The starting design was a 68-residue minibinder that lay with its first strand along a strand of the target, a putative homing endonuclease from Straboviridae.

Target sequence: MKCHGGGKRTLNEEIDGIKDLLKFVAVDIESGRCYWNVHRGRVVCGSEAGTKNADGYTAIRLDGRYYKRHRVVFYVANGYLPLIIDHKHGVECGDGIGNLQEATQSQNSMKKIMSRNKSGFRGVSFDSHSKKWRASIKIEGKTKNLGNYESPEKASEVYETKAKELFGNFYIKQ

Starting binder sequence: REAAIALPARILGEDAEQRRVVFTDPRGRVRRLLVFTAPGSDYKYVLDQNTGRFHRLPKGAQPFFELQ

Structure prediction before any mutation:
């Protein structure tokens, strides 16, 4: 169902919507589970609110709008709503507040790239032995290890610095 | 408030789990509950943070409906 043209809600509109949702839904902050507290249409009072979609996120539908359950839980627990909320141990570990943290756009993009594609950054790969991110660069057909780093962003910085040093004006950041 | 939180540990044991449940009651007021459970108990205990009252409910009861 399409309730809004291609536009996204503003953060304030989302917060207002969550406040309205709370008139109909009780939130268990630690489990991340939500329950309808009214009878309304097909909705049975006491039944669990939300439907898990194909990407593993749970959404609650109210009046043609969708609310991501983890964002509802975060807002109720913390009294504010960041642009991006990350699942510390992955979505499969649920929407309880202990599995949620505020994230930057860069951090969230890197985790998604890692889950679909090990790196997504030029010259950066995950080293499962060290559990760190390796930067490497190819020079004259040979791969040079630039070290292991705590994040793919840091490894990418190292790669880009070395690439600019070696290639100068011909380097094009991806 | 510390004394109120210690009571469930005395009744349910040190294994008592605590969860926060938040909802809006029919009067439009935000209600905040602390729900205490343990695997070996047939009851759960609920501190209504708005009133300061404790409630004992059957293990299967949903506190946010019972306390509206």
């Amino acid at each position: 169902m399409k309730c809004h043209g291609g536009g996204k809600r503003t953060l304030n509109e989302e917060i207002d919507g969550i406040k309205d949702l709370l008139k109909f839904v009780a939130v268990d902050i630690e489990s991340g589970r939500c329950y309808w507290n009214v009878h309304r249409g097909r909705v049975v009072c006491g039944s669990e609110a939300g439907t898990k979609n194909a990407d593993g996120y749970t959404a609650i539908r109210l009046d043609g709008r969708y609310y991501k359950r983890h964002r509802v839980v975060f807002y109720v627990a913390n009294g504010y709503l960041p642009l991006i909320i990350d699942h510390k141990h992955g979505v499969e570990c649920g929407d309880g507040i202990g599995n949620l943290q505020e994230a930057t756009q860069s951090q969230n993009s890197m985790k998604k790239i890692m889950s679909r594609n090990k790196s997504g950054f030029r010259g950066v790969s995950f080293d499962s032995h060290s559990k760190k991110w390796r930067a490497s660069i190819k020079i004259e057909g040979k791969t040079k290890n630039l070290g292991n780093y705590e994040s793919p962003e840091k490894a990418s910085e190292v790669y880009e610095t070395k690439a600019k040093e070696l290639f100068g004006n011909f380097y094009i950041k991806q | 408030r510390e004394a109120a939180i210690a009571l469930p540990a005395r009744i349910l044991g040190e294994d008592a789990e605590q969860r926060r449940v938040v909802f809006t009651d029919p009067r439009g007021r935000v209600r905040r509950l602390l729900v205490f459970t343990a695997p070996g108990s047939d009851y759960k205990y609920v501190l209504d943070q708005n009133t300061g009252r404790f409630h004992r409910l059957p293990k299967g009861a949903q506190p946010f409906f019972e306390l509206q």

Binder residues R20, V22 and T24 made backbone hydrogen bonds with target I29, V27 and L22, respectively. At one end of this pairing, binder R19 and R20 formed salt bridges with target D28 and E30. From the binder's second helix, F64 rested on target A26 and Y35, and F65 on target N37, C45 and G46. All structures and binding effects described here were predicted by computation, and none was measured.

The first round tested V22L in the binder's first strand, and predicted binding was far weaker. The valine had paired with the backbone of target V27 while its side chain lay against target V76. With leucine, the binder could not be placed reliably, suggesting that the site may suit a compact, strand-favoring side chain. The starting design remained the current lead.

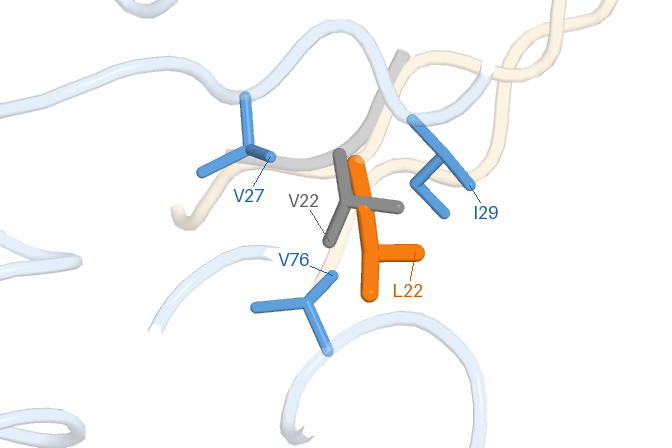
V22L laid onto the earlier pose near target V27, I29 and V76, with the old side chain gray, the new one orange and target residues blue. These views use one predicted model apiece and draw its polar contacts as dashes; some don't hold up in repeat predictions, and the text doesn't count them.

At the neighboring position, V21I made predicted binding much stronger and became the current lead. Both side chains packed against target D28, and elsewhere binder F65 lost contact with target G46. Isoleucine keeps the β-branching that suits a strand and adds a carbon that might pack more fully, but the contacts did not explain so large a gain.

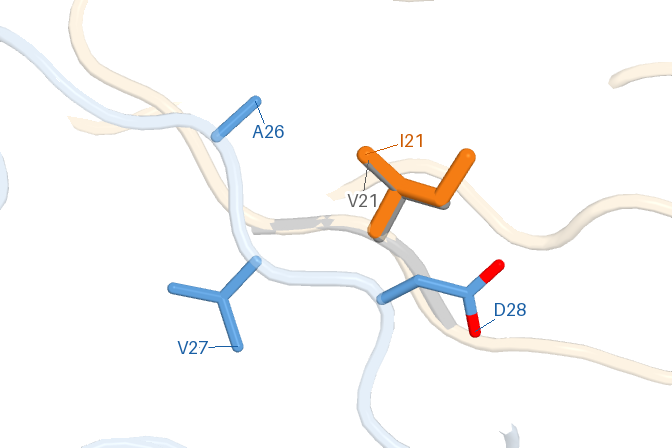
V21I beside target A26, V27 and D28.

The modelled interface improved with F65L, in the second helix, and this mutation was carried forward. Phenylalanine had rested on target C45, whereas leucine only grazed target N37, C45 and G46. Binder F64 lost its contact with target G46, while binder Q62 came to pack against that glycine and hydrogen-bond to its backbone. The smaller side chain may have let the binder's loop settle closer.

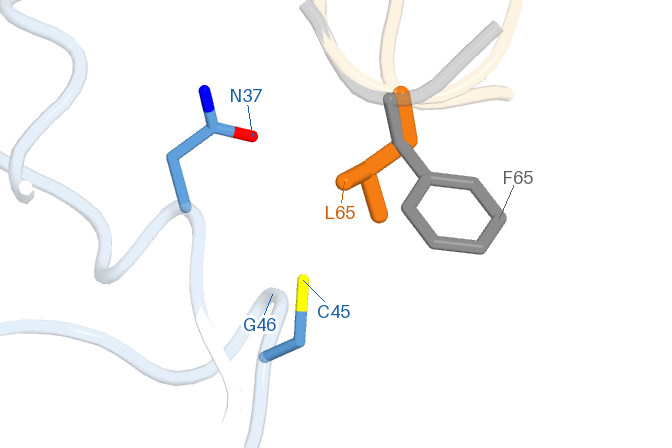
F65L with target N37, C45 and G46.

In the same helix, F64W was predicted to be neutral and was not adopted. The phenylalanine of the current lead contacted target A26, Y35 and N37, and tryptophan retained A26 and Y35. This surface apparently accepted a larger aromatic ring without rewarding it.

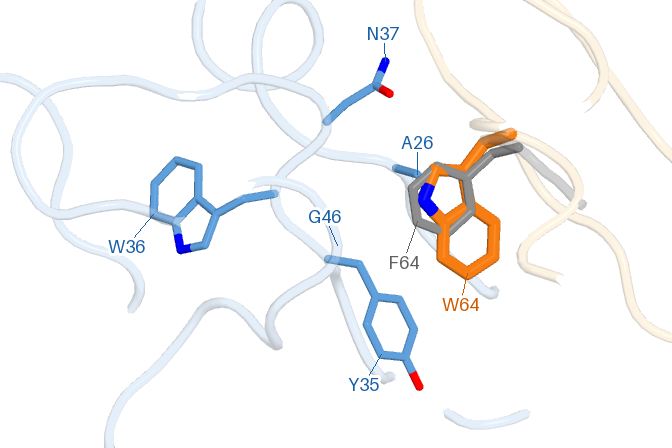
F64W among target A26, Y35, W36 and N37.

The loop mutation Q62K left predicted binding about the same, so the current lead stood. Lysine still lay against target G46 but lacked glutamine's hydrogen bond to its backbone, and binder R19 stopped packing against target D28. Neither interaction appeared essential in this variant.

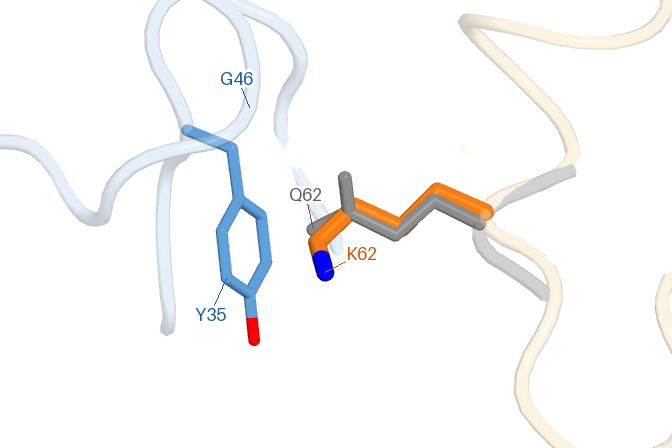
Q62K near target Y35 and G46.

With F64V, the modelled interface deteriorated sharply. The ring had spanned target A26, Y35 and N37, and without it no dependable bound arrangement emerged. Valine is probably too short to cover this patch, and its β-branched shape is also poorly suited to a helix.

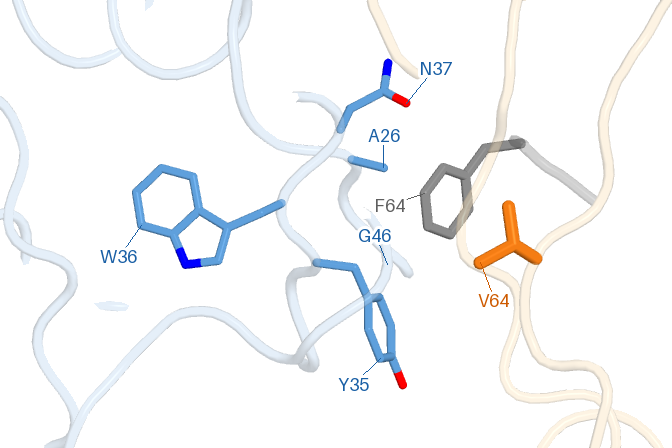
F64V superimposed on the earlier pose, with target A26, Y35 and N37.

Back in the first strand, R20L was predicted to be deleterious. Leucine preserved the backbone hydrogen bonds to target I29 and E30 and the packing against I29, but could not form arginine's salt bridge with E30. Binder V22 and L65 gained contacts with target I29 and C45, respectively, while binder T24 lost its contact with target K23. The added packing apparently did not compensate for the missing charge pair.

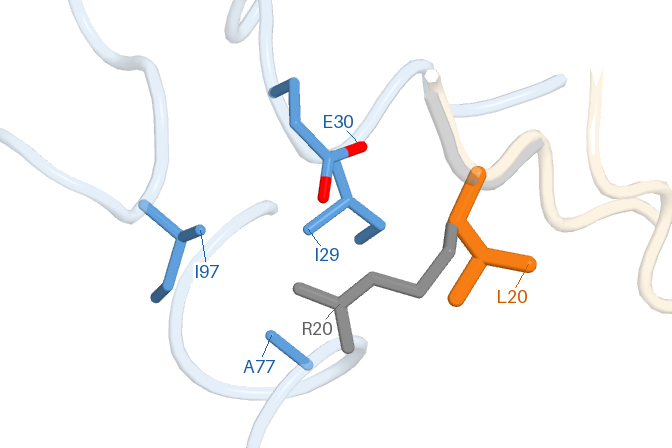
R20L with target I29, E30, A77 and I97.

The next round combined Q18R and R20N, and predicted binding was weaker. Binder position 18, also in the first strand, only brushed target E30 with either side chain. Asparagine at position 20 kept the backbone interactions but exchanged the salt bridge with E30 for a hydrogen bond. The mutations were not separated, although the result suggested that a nearby arginine could not stand in for R20.

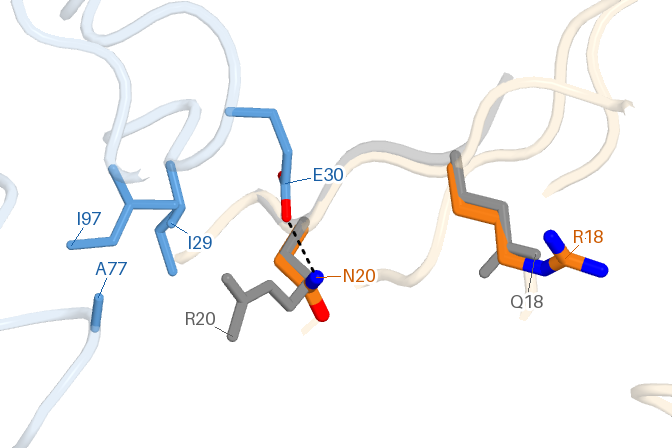
Q18R and R20N around target I29 and E30.

Together, Q18V and F64L were predicted to be severely damaging. Binder position 18 remained at the fringe of target E30, while leucine at position 64 held on to target A26 but lost Y35 and N37. Binder T24 lost its hydrogen bond to target N37 and shifted to backbone pairing and packing with target L22, and binder L65 gained contact with target C45. Removal of the aromatic ring was a plausible cause, in keeping with F64V, but a contribution from Q18V could not be excluded.

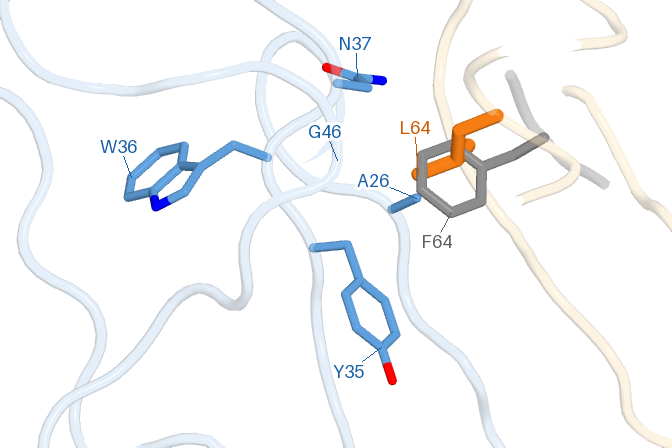
F64L facing target A26, Y35 and N37.

Predicted binding was weaker with I21E. Where isoleucine had packed against target D28, glutamate put a negative charge close to that acidic side chain. Repulsion between the carboxylates probably accounted for the decline, and the current lead kept its isoleucine.

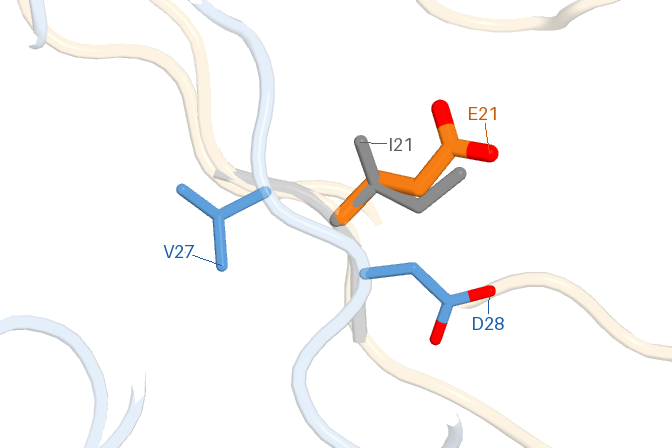
I21E near target V27 and D28, with the earlier binder laid onto the new pose.

When R20V and I21T were introduced together, the modelled interface deteriorated greatly. Valine maintained the backbone hydrogen bonds and packed against target I29 and E30, but the salt bridge was gone. Threonine made only glancing contact with target A26, V27 and D28 in place of isoleucine's packing on D28, while binder V22 gained contact with target I29. Both new residues favor strands, so the cost more likely came from lost side-chain interactions, in unknown proportions.

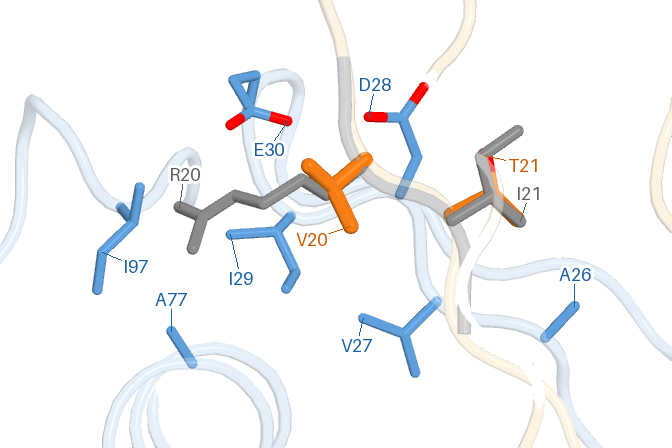
R20V and I21T alongside target A26 through E30.

Q62V was predicted to be tolerated, with no clear gain, and was not retained. Glutamine had packed against target G46 and hydrogen-bonded to its backbone, whereas valine had no persistent contact with the target. Taken with Q62K, this suggested that the loop contact contributed little, and it cast doubt on that contact as the reason for the earlier gain from F65L.

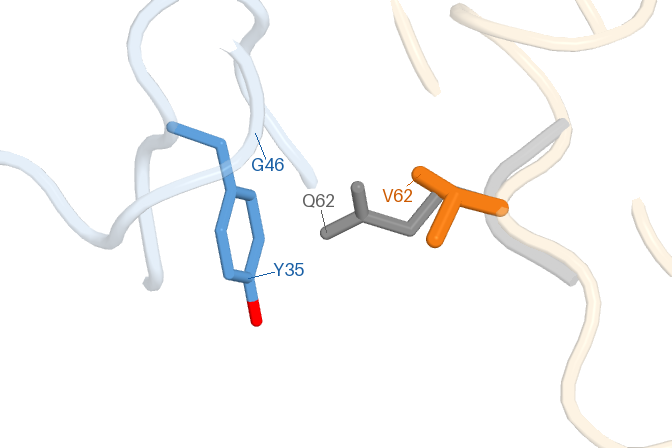
Q62V with target Y35 and G46.

The first-strand pair R20H and F23Y weakened predicted binding. Histidine kept the backbone interactions and both packed against and hydrogen-bonded to target E30, but formed no salt bridge. Tyrosine lay on target A26 as phenylalanine had, and binder R19 lost its packing against target D28. Because histidine is mostly uncharged at neutral pH, the result fitted a need for positive charge at position 20, although the effect of F23Y was not isolated.

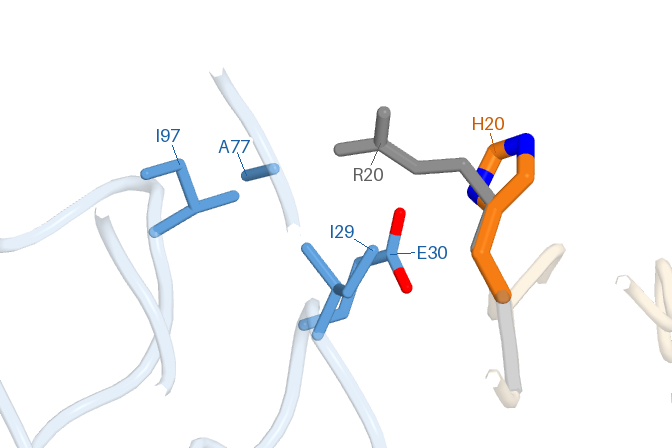
R20H near target I29, E30, A77 and I97.

Combining R19L with I21E was predicted to be highly deleterious. In the current lead, R19 packed against target D28 and E30 and formed a salt bridge with D28, which binder I21 also contacted. The variant had no reliable placement on the target. It fared worse than I21E alone, suggesting that the loss of arginine compounded the cost of placing an acid beside D28.

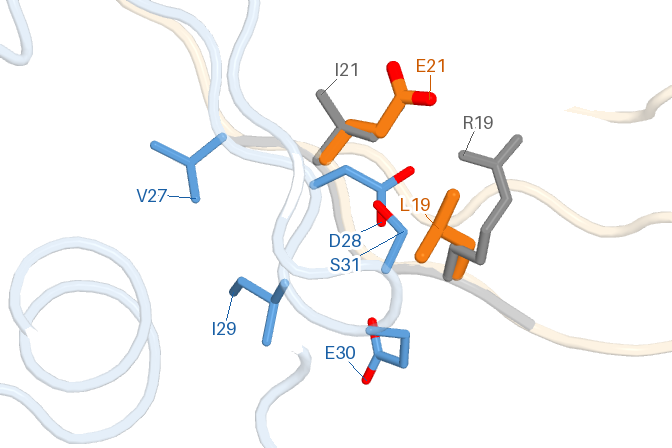
R19L and I21E overlaid on the earlier pose, with target D28, I29 and E30.

A9R, in the first helix, and F54L, in the fourth strand, were jointly predicted to be beneficial, and both entered the current lead. Neither position made sustained contact with the target before or after, so the contacts did not explain the gain. An effect on the binder's own fold or overall charge was possible, and neither mutation could be credited individually.

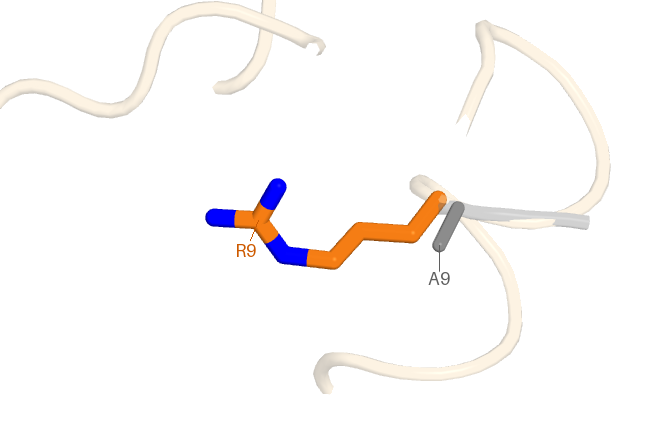
A9R, with no target residue close enough to be drawn.

On this background, R20A was predicted to be damaging. Alanine retained the backbone hydrogen bonds to target I29 and E30 and still touched I29, but the salt bridge with E30 disappeared, as did the packing of binder T24 against target K23. As with R20L, intact strand pairing seemed unable to make up for the absent charge.

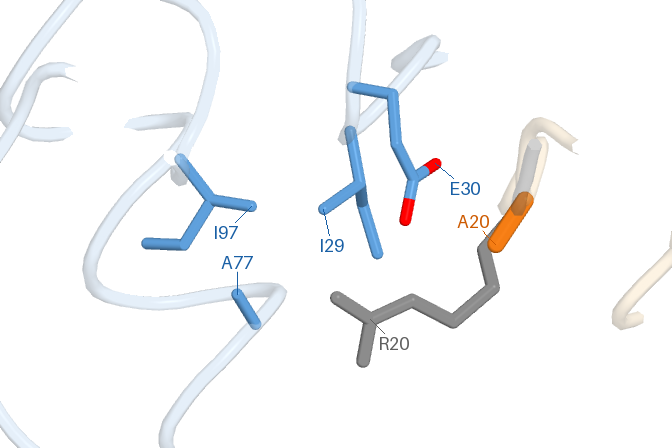
R20A beside target I29, E30, A77 and I97.

I21V, which restored the starting residue, was predicted to be neutral and left the current lead in place. Valine packed against target D28 just as isoleucine did. This contrasted with the large gain from V21I earlier. The intervening mutations may have made the extra carbon less important, but the contacts did not show why.

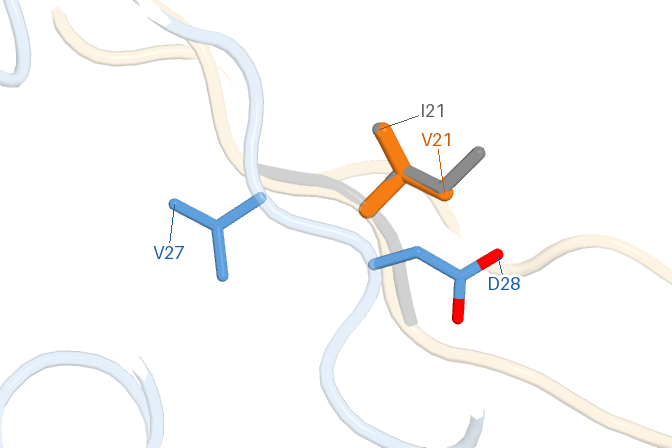
I21V next to target V27 and D28.

The best design overall carried A9R, V21I, F54L and F65L. Its interface was modelled with confidence, and its predicted binding was far stronger than that of the starting design.

Final binder sequence: REAAIALPRRILGEDAEQRRIVFTDPRGRVRRLLVFTAPGSDYKYVLDQNTGRLHRLPKGAQPFLELQ

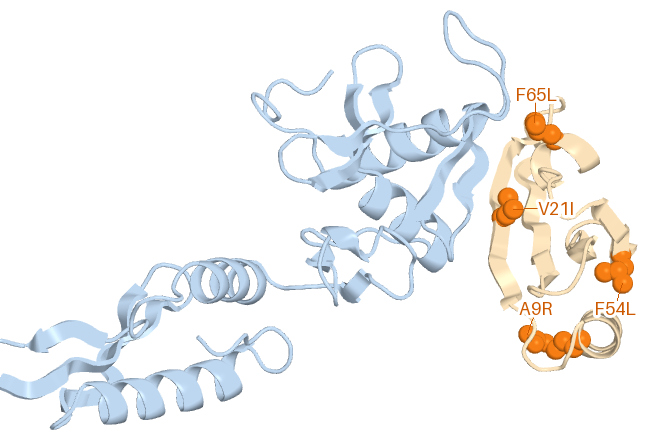
The final complex, with the target pale blue, the binder pale orange and side chains that differ from the start shown as orange spheres.

Overall, the predictions favored a binder strand hydrogen-bonded to the target backbone at L22, V27 and I29, with arginines at binder positions 19 and 20 facing the acidic target residues D28 and E30. Every variant that replaced R20 had weaker predicted binding, even when a side-chain hydrogen bond took the place of the salt bridge. Binder position 21 favored a β-branched hydrophobic residue, with isoleucine matching or exceeding valine, and position 22 favored valine over leucine against target V76. In the second helix, position 64 called for an aromatic ring, phenylalanine or tryptophan, over target A26 and Y35.

At the periphery, leucine was preferred to phenylalanine at binder position 65, position 62 accepted varied side chains, and R9 with L54 helped from outside the interface. The changes to avoid, according to the predictions, were removing either interface arginine, placing an acid beside target D28, enlarging binder V22 to leucine, and replacing the ring at binder position 64 with an aliphatic side chain.